Target, a bacterial NIPSNAP family protein: MIYEMRTYDVKPGLLAAYLKLFNDVGMPERKPYNNLVGFWFTEFGPLNQVIHIWKWDSLDQRTLLRAELMQNPKWTNNFLPLAMPMLNKMTSVILNPAQFSPLQ

Starting binder, a nanobody (VHH): QVQLVESGGGLVQAGGSLRLSCAASGSYFSEGAMGWYRQAPGKQRELVAAISTAGIAIYADSVKGRFTISRDNAKNTVYLQMNSLKPGDTAVYYCNLQRWYPGSEYEYWGQGTQVTVSS

In silico complex, binder last:
Amino acid sequence: MIYEMRTYDVKPGLLAAYLKLFNDVGMPERKPYNNLVGFWFTEFGPLNQVIHIWKWDSLDQRTLLRAELMQNPKWTNNFLPLAMPMLNKMTSVILNPAQFSPLQ
Amino acid sequence: QVQLVESGGGLVQAGGSLRLSCAASGSYFSEGAMGWYRQAPGKQRELVAAISTAGIAIYADSVKGRFTISRDNAKNTVYLQMNSLKPGDTAVYYCNLQRWYPGSEYEYWGQGTQVTVSS
Repeated sequence: MIYEMRTYDVKPGLLAAYLKLFNDVGMPERKPYNNLVGFWFTEFGPLNQVIHIWKWDSLDQRTLLRAELMQNPKWTNNFLPLAMPMLNKMTSVILNPAQFSPLQ
Repeated sequence: QVQLVESGGGLVQAGGSLRLSCAASGSYFSEGAMGWYRQAPGKQRELVAAISTAGIAIYADSVKGRFTISRDNAKNTVYLQMNSLKPGDTAVYYCNLQRWYPGSEYEYWGQGTQVTVSS
């Protein structure tokens, strides 16, 4: 397994709206992939951030399944056009589990 | 080309209501989200509300419960019902149409309509 950690800076005043949109519109389209590890938001430190981790079998699988997601009209027409304007910055990091990690 | 025309702005007393309209004309692409942004003097333009083609609406925290966005897809028109207006709602309100699909992203803006809320 590889893990992808995504960190998004949400514009001030939009964090609650972003979380609701992801819950109501985004997650139903992501749920069939069954690969969310966790979805968090910050309260201290850098404010207005969401951090979410996804597991993948490989980078090739990630490429294939994300291309499939981008062909889903509920994702591309209902989620992305509402979600993307709420964000200031997006980062993604691919993580390999250490030998002692409980997630492998 | 898409042209967006806002209407319904004006002067209103605090606690009052206004309804903004935005009609899309020209070569309109029906797969975009429509929304309202506002810009007060000396501030950055901020999202107020947006609505997808399926009628899914989002709101900034500052207007939630007071403003309602709606959309008439047959008329390519979006509306913003603004209730319980406050002096802090004073801004130029811009209509927006955008699509975030890789390889065919587009974004259009109206010219803006002034909303002034007097105390």

The site was a largely helical, hydrophobic surface. With each chain numbered sequentially rather than by antibody convention, the binder's CDR2 residues S52, I56 and I58 covered target L21, V25, N78, L82 and M86. CDR3 lay across target M70, T76, L80, P81, M84 and P85, while CDR1's A33 also touched P81. In the framework, L47 rested on target L14, and D61 formed a backbone hydrogen bond with target G13. All structures and binding effects here were computed, and none was tested experimentally.

The CDR2 mutation I58L was strongly disfavored by the calculation. Isoleucine had sat against target L21, L82 and M86, whereas the mutant could not be placed reliably. Since the two side chains are equal in size, the position of the branch may have mattered.

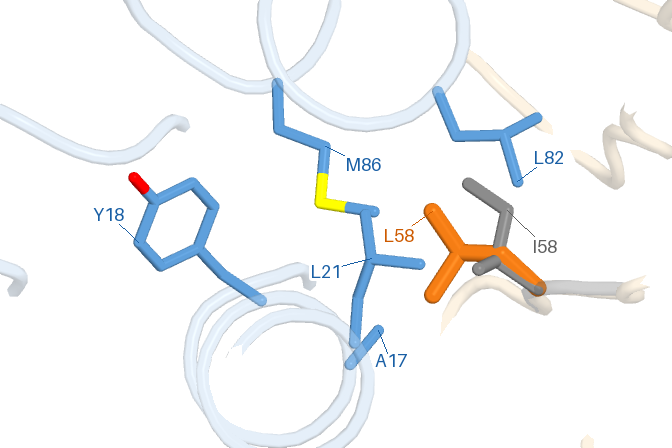
Binder I58L, overlaid on the parent pose near target L21, L82 and M86, with the old side chain gray, the new one orange and target residues blue. Only one of the repeated predictions is pictured each time, with dashes for its possible hydrogen bonds; the text goes by what most predictions agree on, which may be fewer bonds.

With I56W, also in CDR2, predicted affinity fell sharply. The isoleucine had touched target V25, N78 and L82. The broad indole may have fitted poorly there, but no dependable structure emerged to show it.

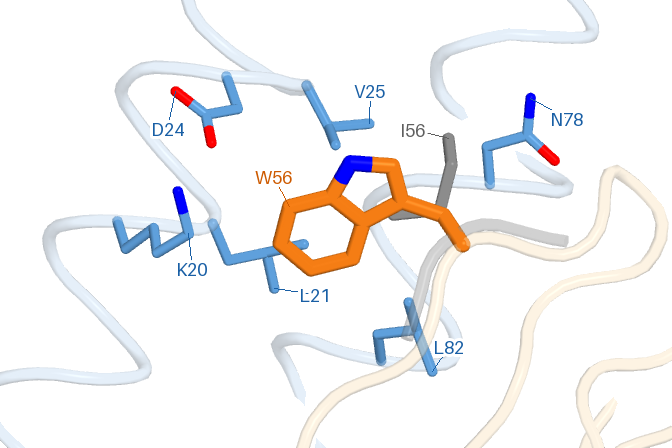
Binder I56W near target V25, N78 and L82.

I58F underperformed badly in silico, and its binding mode was uncertain. Phenylalanine, like leucine, kept the position hydrophobic, suggesting that the patch of target L21, L82 and M86 also selected for shape.

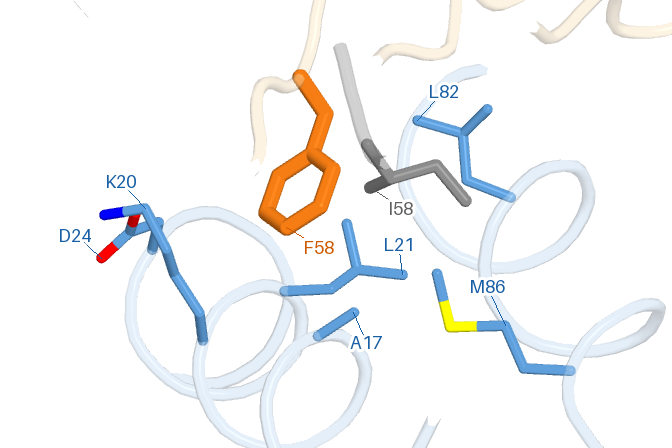
Binder I58F beside target L21, L82 and M86.

Pairing S52H with I56Q lowered predicted affinity greatly. Binder S52 had hydrogen-bonded to target N78, and both original residues had contacted target L82. Added bulk at 52 or polarity at 56 could have been responsible, but the complex was too uncertain to tell.

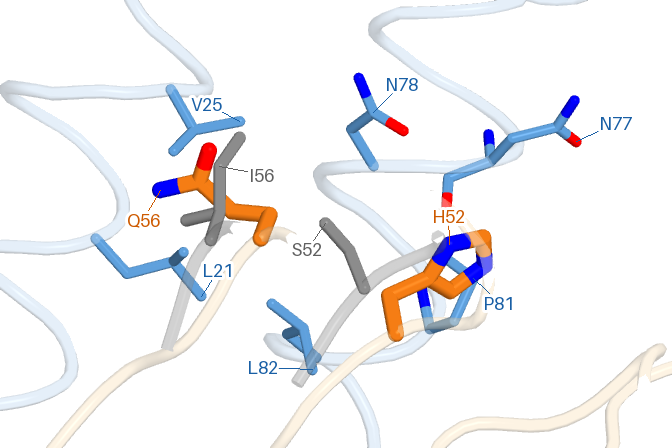
Binder S52H and I56Q with target V25, N78 and L82.

Q98F, in CDR3, was favored by the calculation. Glutamine had reached only target P85, while phenylalanine spanned P81, M84 and P85, plausibly because aromatic rings lie well against proline and methionine. Nearby, binder W100 gained contact with target M70, and binder Y101 lost target T76. This mutant became the parent sequence.

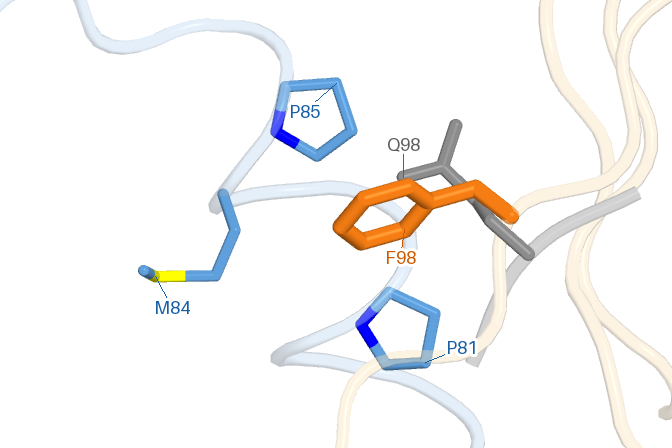
Binder Q98F against target P81, M84 and P85.

The triple mutant I58M, F98A and W100M greatly underperformed the new parent in silico and had no trustworthy pose. It removed two CDR3 rings that had covered target M70, L80, P81, M84 and P85, but it also altered position 58, so the cause could not be isolated.

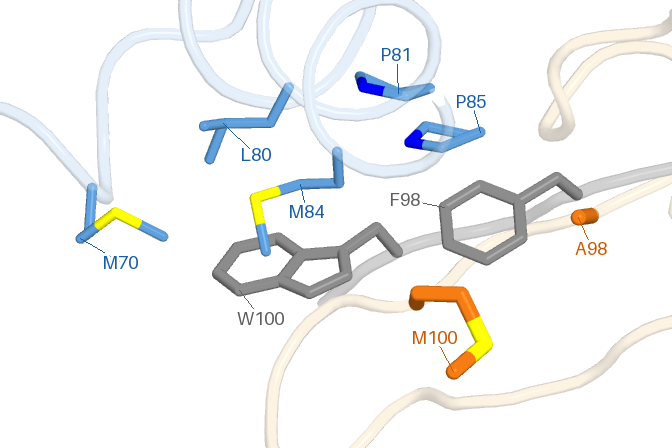
Binder F98A and W100M, overlaid on the parent pose near target M70, L80, P81, M84 and P85.

Y59E left predicted affinity essentially unchanged and was not kept. Either side chain at this CDR2 position only grazed target A17, which probably explained the tolerance for a charge. Binder A33 gained contact with target L82 without evident benefit.

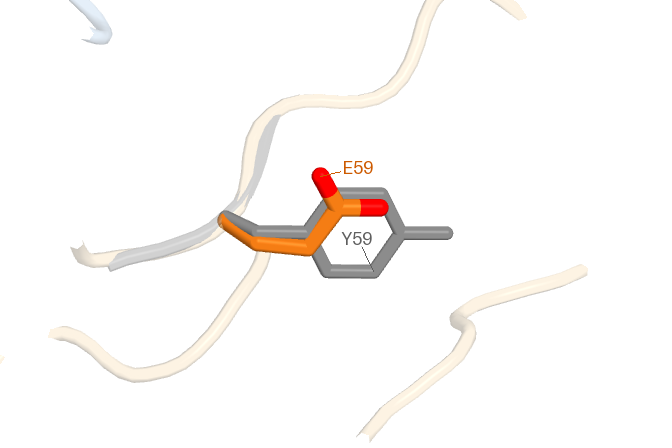
Binder Y59E, with no target residue near enough to be drawn.

The calculation was indifferent to I51V with S52T, and the parent sequence stood. Binder position 51 merely brushed target L82 in both forms. At 52, threonine retained a hydroxyl, preserving the hydrogen bond to target N78 and the packing against N78 and L82.

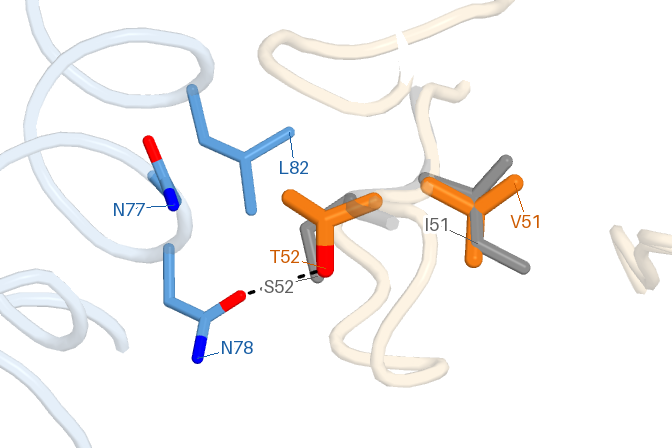
Binder I51V and S52T near target N77, N78 and L82.

A54I with F98I was heavily disfavored by the calculation, leaving no reliable placement. In CDR2, A54 had lain just within reach of target N78, while binder F98 had covered target P81, M84 and P85. Crowding at 54 and loss of the ring at 98 were both plausible causes.

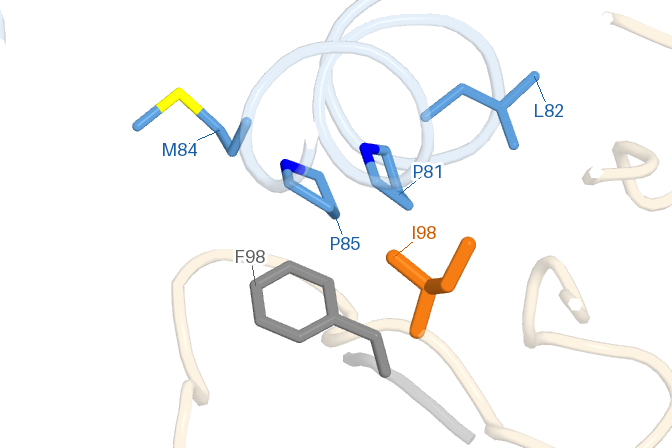
Binder F98I with target P81, M84 and P85.

When S52T was combined with W100I, predicted affinity rose, and both mutations entered the parent sequence. Binder T52 kept serine's contacts. Isoleucine held target L80 and M84 but gave up tryptophan's contact with M70; binder P102 also loosened from M70, and binder A33 gained target L82. The earlier neutral result with S52T pointed toward W100I as the source of the gain, although neither was tried alone.

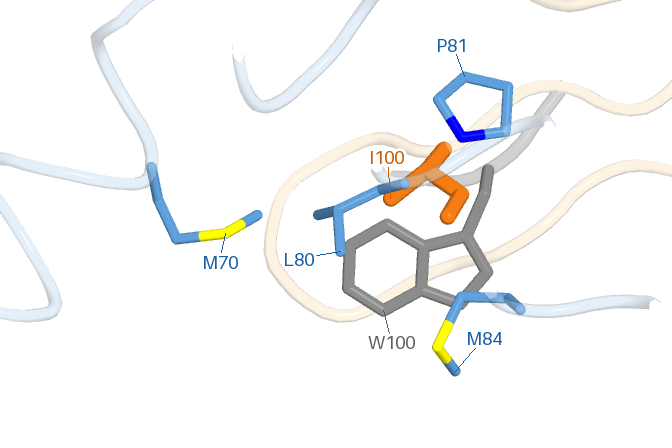
Binder W100I among target M70, L80, P81 and M84.

For A54N, predicted affinity fell steeply. Asparagine, like alanine, only skimmed target N78, but other contacts shifted. Binder T52 lost its hydrogen bond to target N78 and its packing against L82, and binder A33 traded target P81 for a backbone hydrogen bond with target N77. New contacts from binder L47 and A50 to target M86 and L82, respectively, apparently did not compensate.

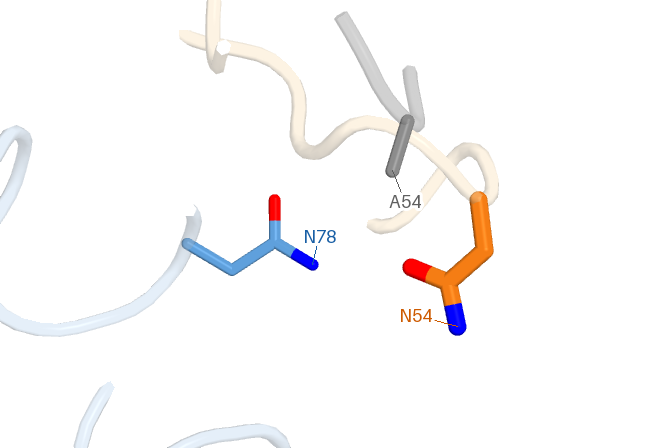
Binder A54N next to target N78.

A33R with Y59H underperformed severely in silico, with no convincing bound structure. Binder A33 had nestled against target P81 and L82, whereas binder Y59 had been peripheral. A long, charged arginine on that nonpolar patch seemed the likelier problem, though the mutations were not separated.

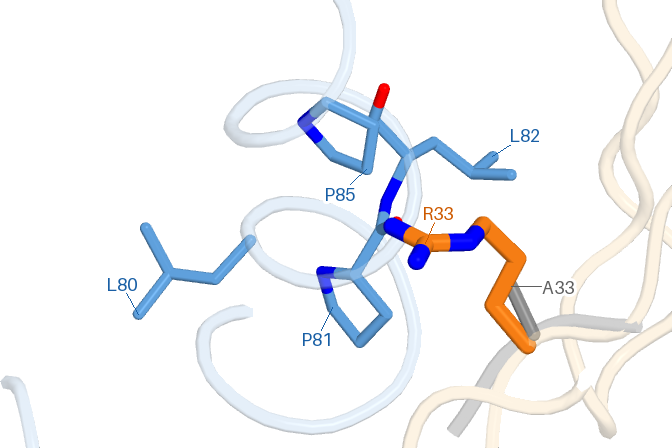
Binder A33R, overlaid on the parent pose near target P81 and L82.

The calculation disfavored S30V with F98M. Position 30, in CDR1, made no lasting contact in either form. Methionine at 98 kept target P81 and P85 but lost M84, and the surrounding contacts shifted as they had with A54N. Lost coverage or that rearrangement may have accounted for the decline.

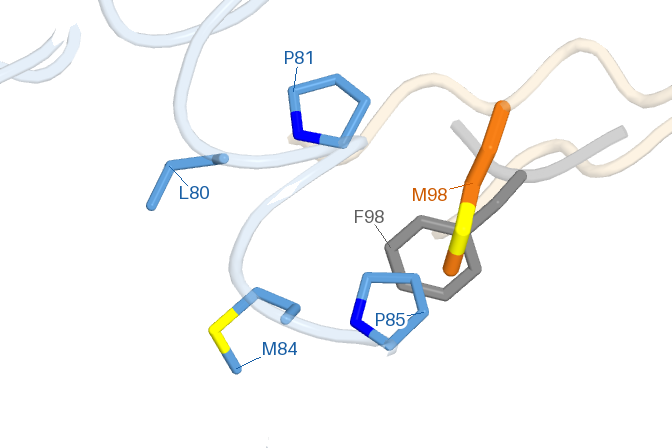
Binder F98M near target P81, M84 and P85.

E105M, in CDR3, caused a large fall in predicted affinity. The glutamate had made only glancing contact with target M84, and the mutant's placement was uncertain, so the contacts did not explain this result.

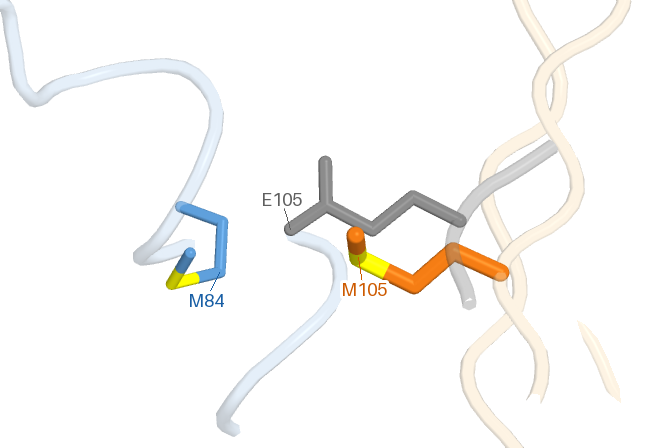
Binder E105M beside target M84.

I56Y performed on a par with the parent in silico and was not retained. Tyrosine kept target V25, exchanged N78 and L82 for L21 and D24, and hydrogen-bonded to D24. Those gains may have been offset as binder T52 lost its hydrogen bond to target N78 and binder I58 lost target L21.

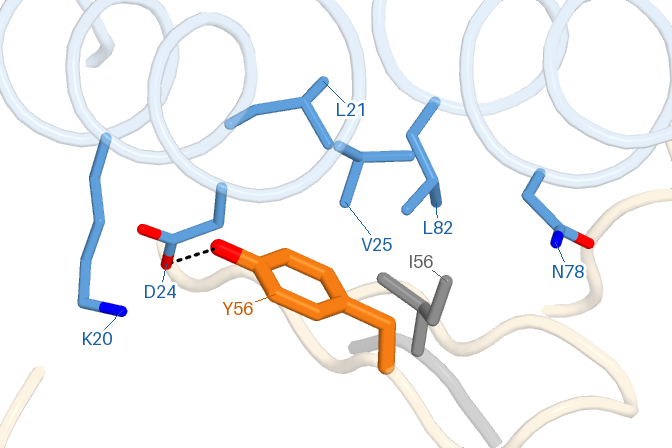
Binder I56Y with target L21, D24, V25, N78 and L82.

Together, T52R, I100V and P102D were strongly disfavored by the calculation and gave no credible pose. Arginine may have crowded target N78 and L82, valine offered less surface to target L80 and M84, and aspartate introduced a charge near target M70. Their individual effects remained unknown.

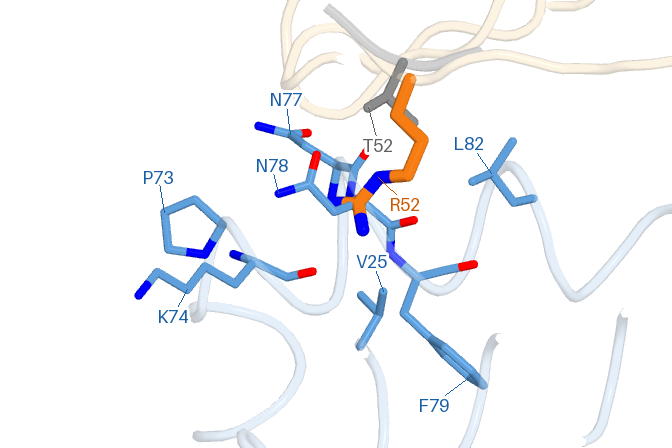
Binder T52R, overlaid on the parent pose near target N77, N78 and L82.

The CDR2 mutant combining T52A, I56Y and I58V outperformed the parent in silico and replaced it. Binder A52 still contacted target N78 and L82, though without a hydrogen bond. Binder Y56 again lay against target L21, D24 and V25 and hydrogen-bonded to D24, while binder V58 held target L21, L82 and M86. Since I56Y alone had been neutral, the smaller neighbors may have helped accommodate its ring. Valine also preserved the beta branch that leucine, phenylalanine and methionine lacked.

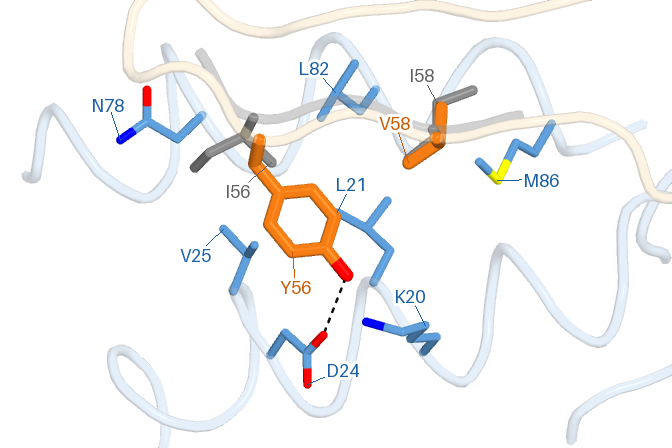
Binder I56Y and I58V among target L21, D24, V25, L82 and M86.

The best design carried S52A, I56Y, I58V, Q98F and W100I. Its interface was modeled with confidence, and the calculation favored it over the start by a wide margin.

Final sequence: QVQLVESGGGLVQAGGSLRLSCAASGSYFSEGAMGWYRQAPGKQRELVAAIATAGYAVYADSVKGRFTISRDNAKNTVYLQMNSLKPGDTAVYYCNLFRIYPGSEYEYWGQGTQVTVSS

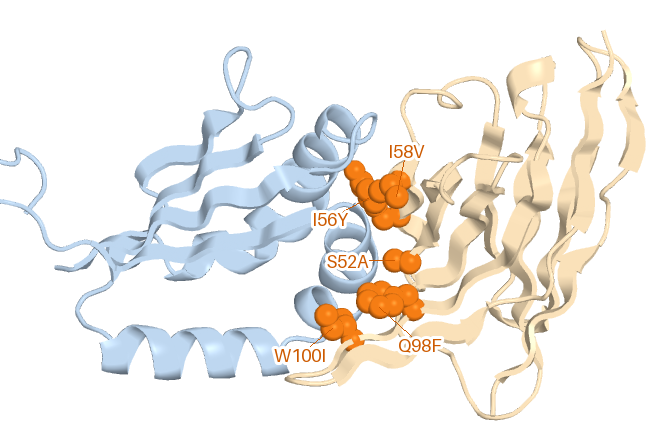
The whole final complex, with the target pale blue, the binder pale orange and side chains that differ from the start as orange spheres.

Against this target, the predictions favored closely fitted hydrophobic packing from CDR2 and CDR3. In CDR3, that meant phenylalanine at 98 over target P81, M84 and P85, with isoleucine sufficing at 100 against target L80 and M84. In CDR2, they favored three features in combination: a small residue at 52, whose hydrogen bond was dispensable; tyrosine at 56, reaching target D24; and a beta-branched hydrophobe at 58 on target L21, L82 and M86.

The predictions argued against leucine or phenylalanine at binder position 58, tryptophan at 56, asparagine at 54 and methionine at 105. Less directly, through combined mutations, they also disfavored large polar residues at 33 and 52 and removal of the aromatic ring at 98.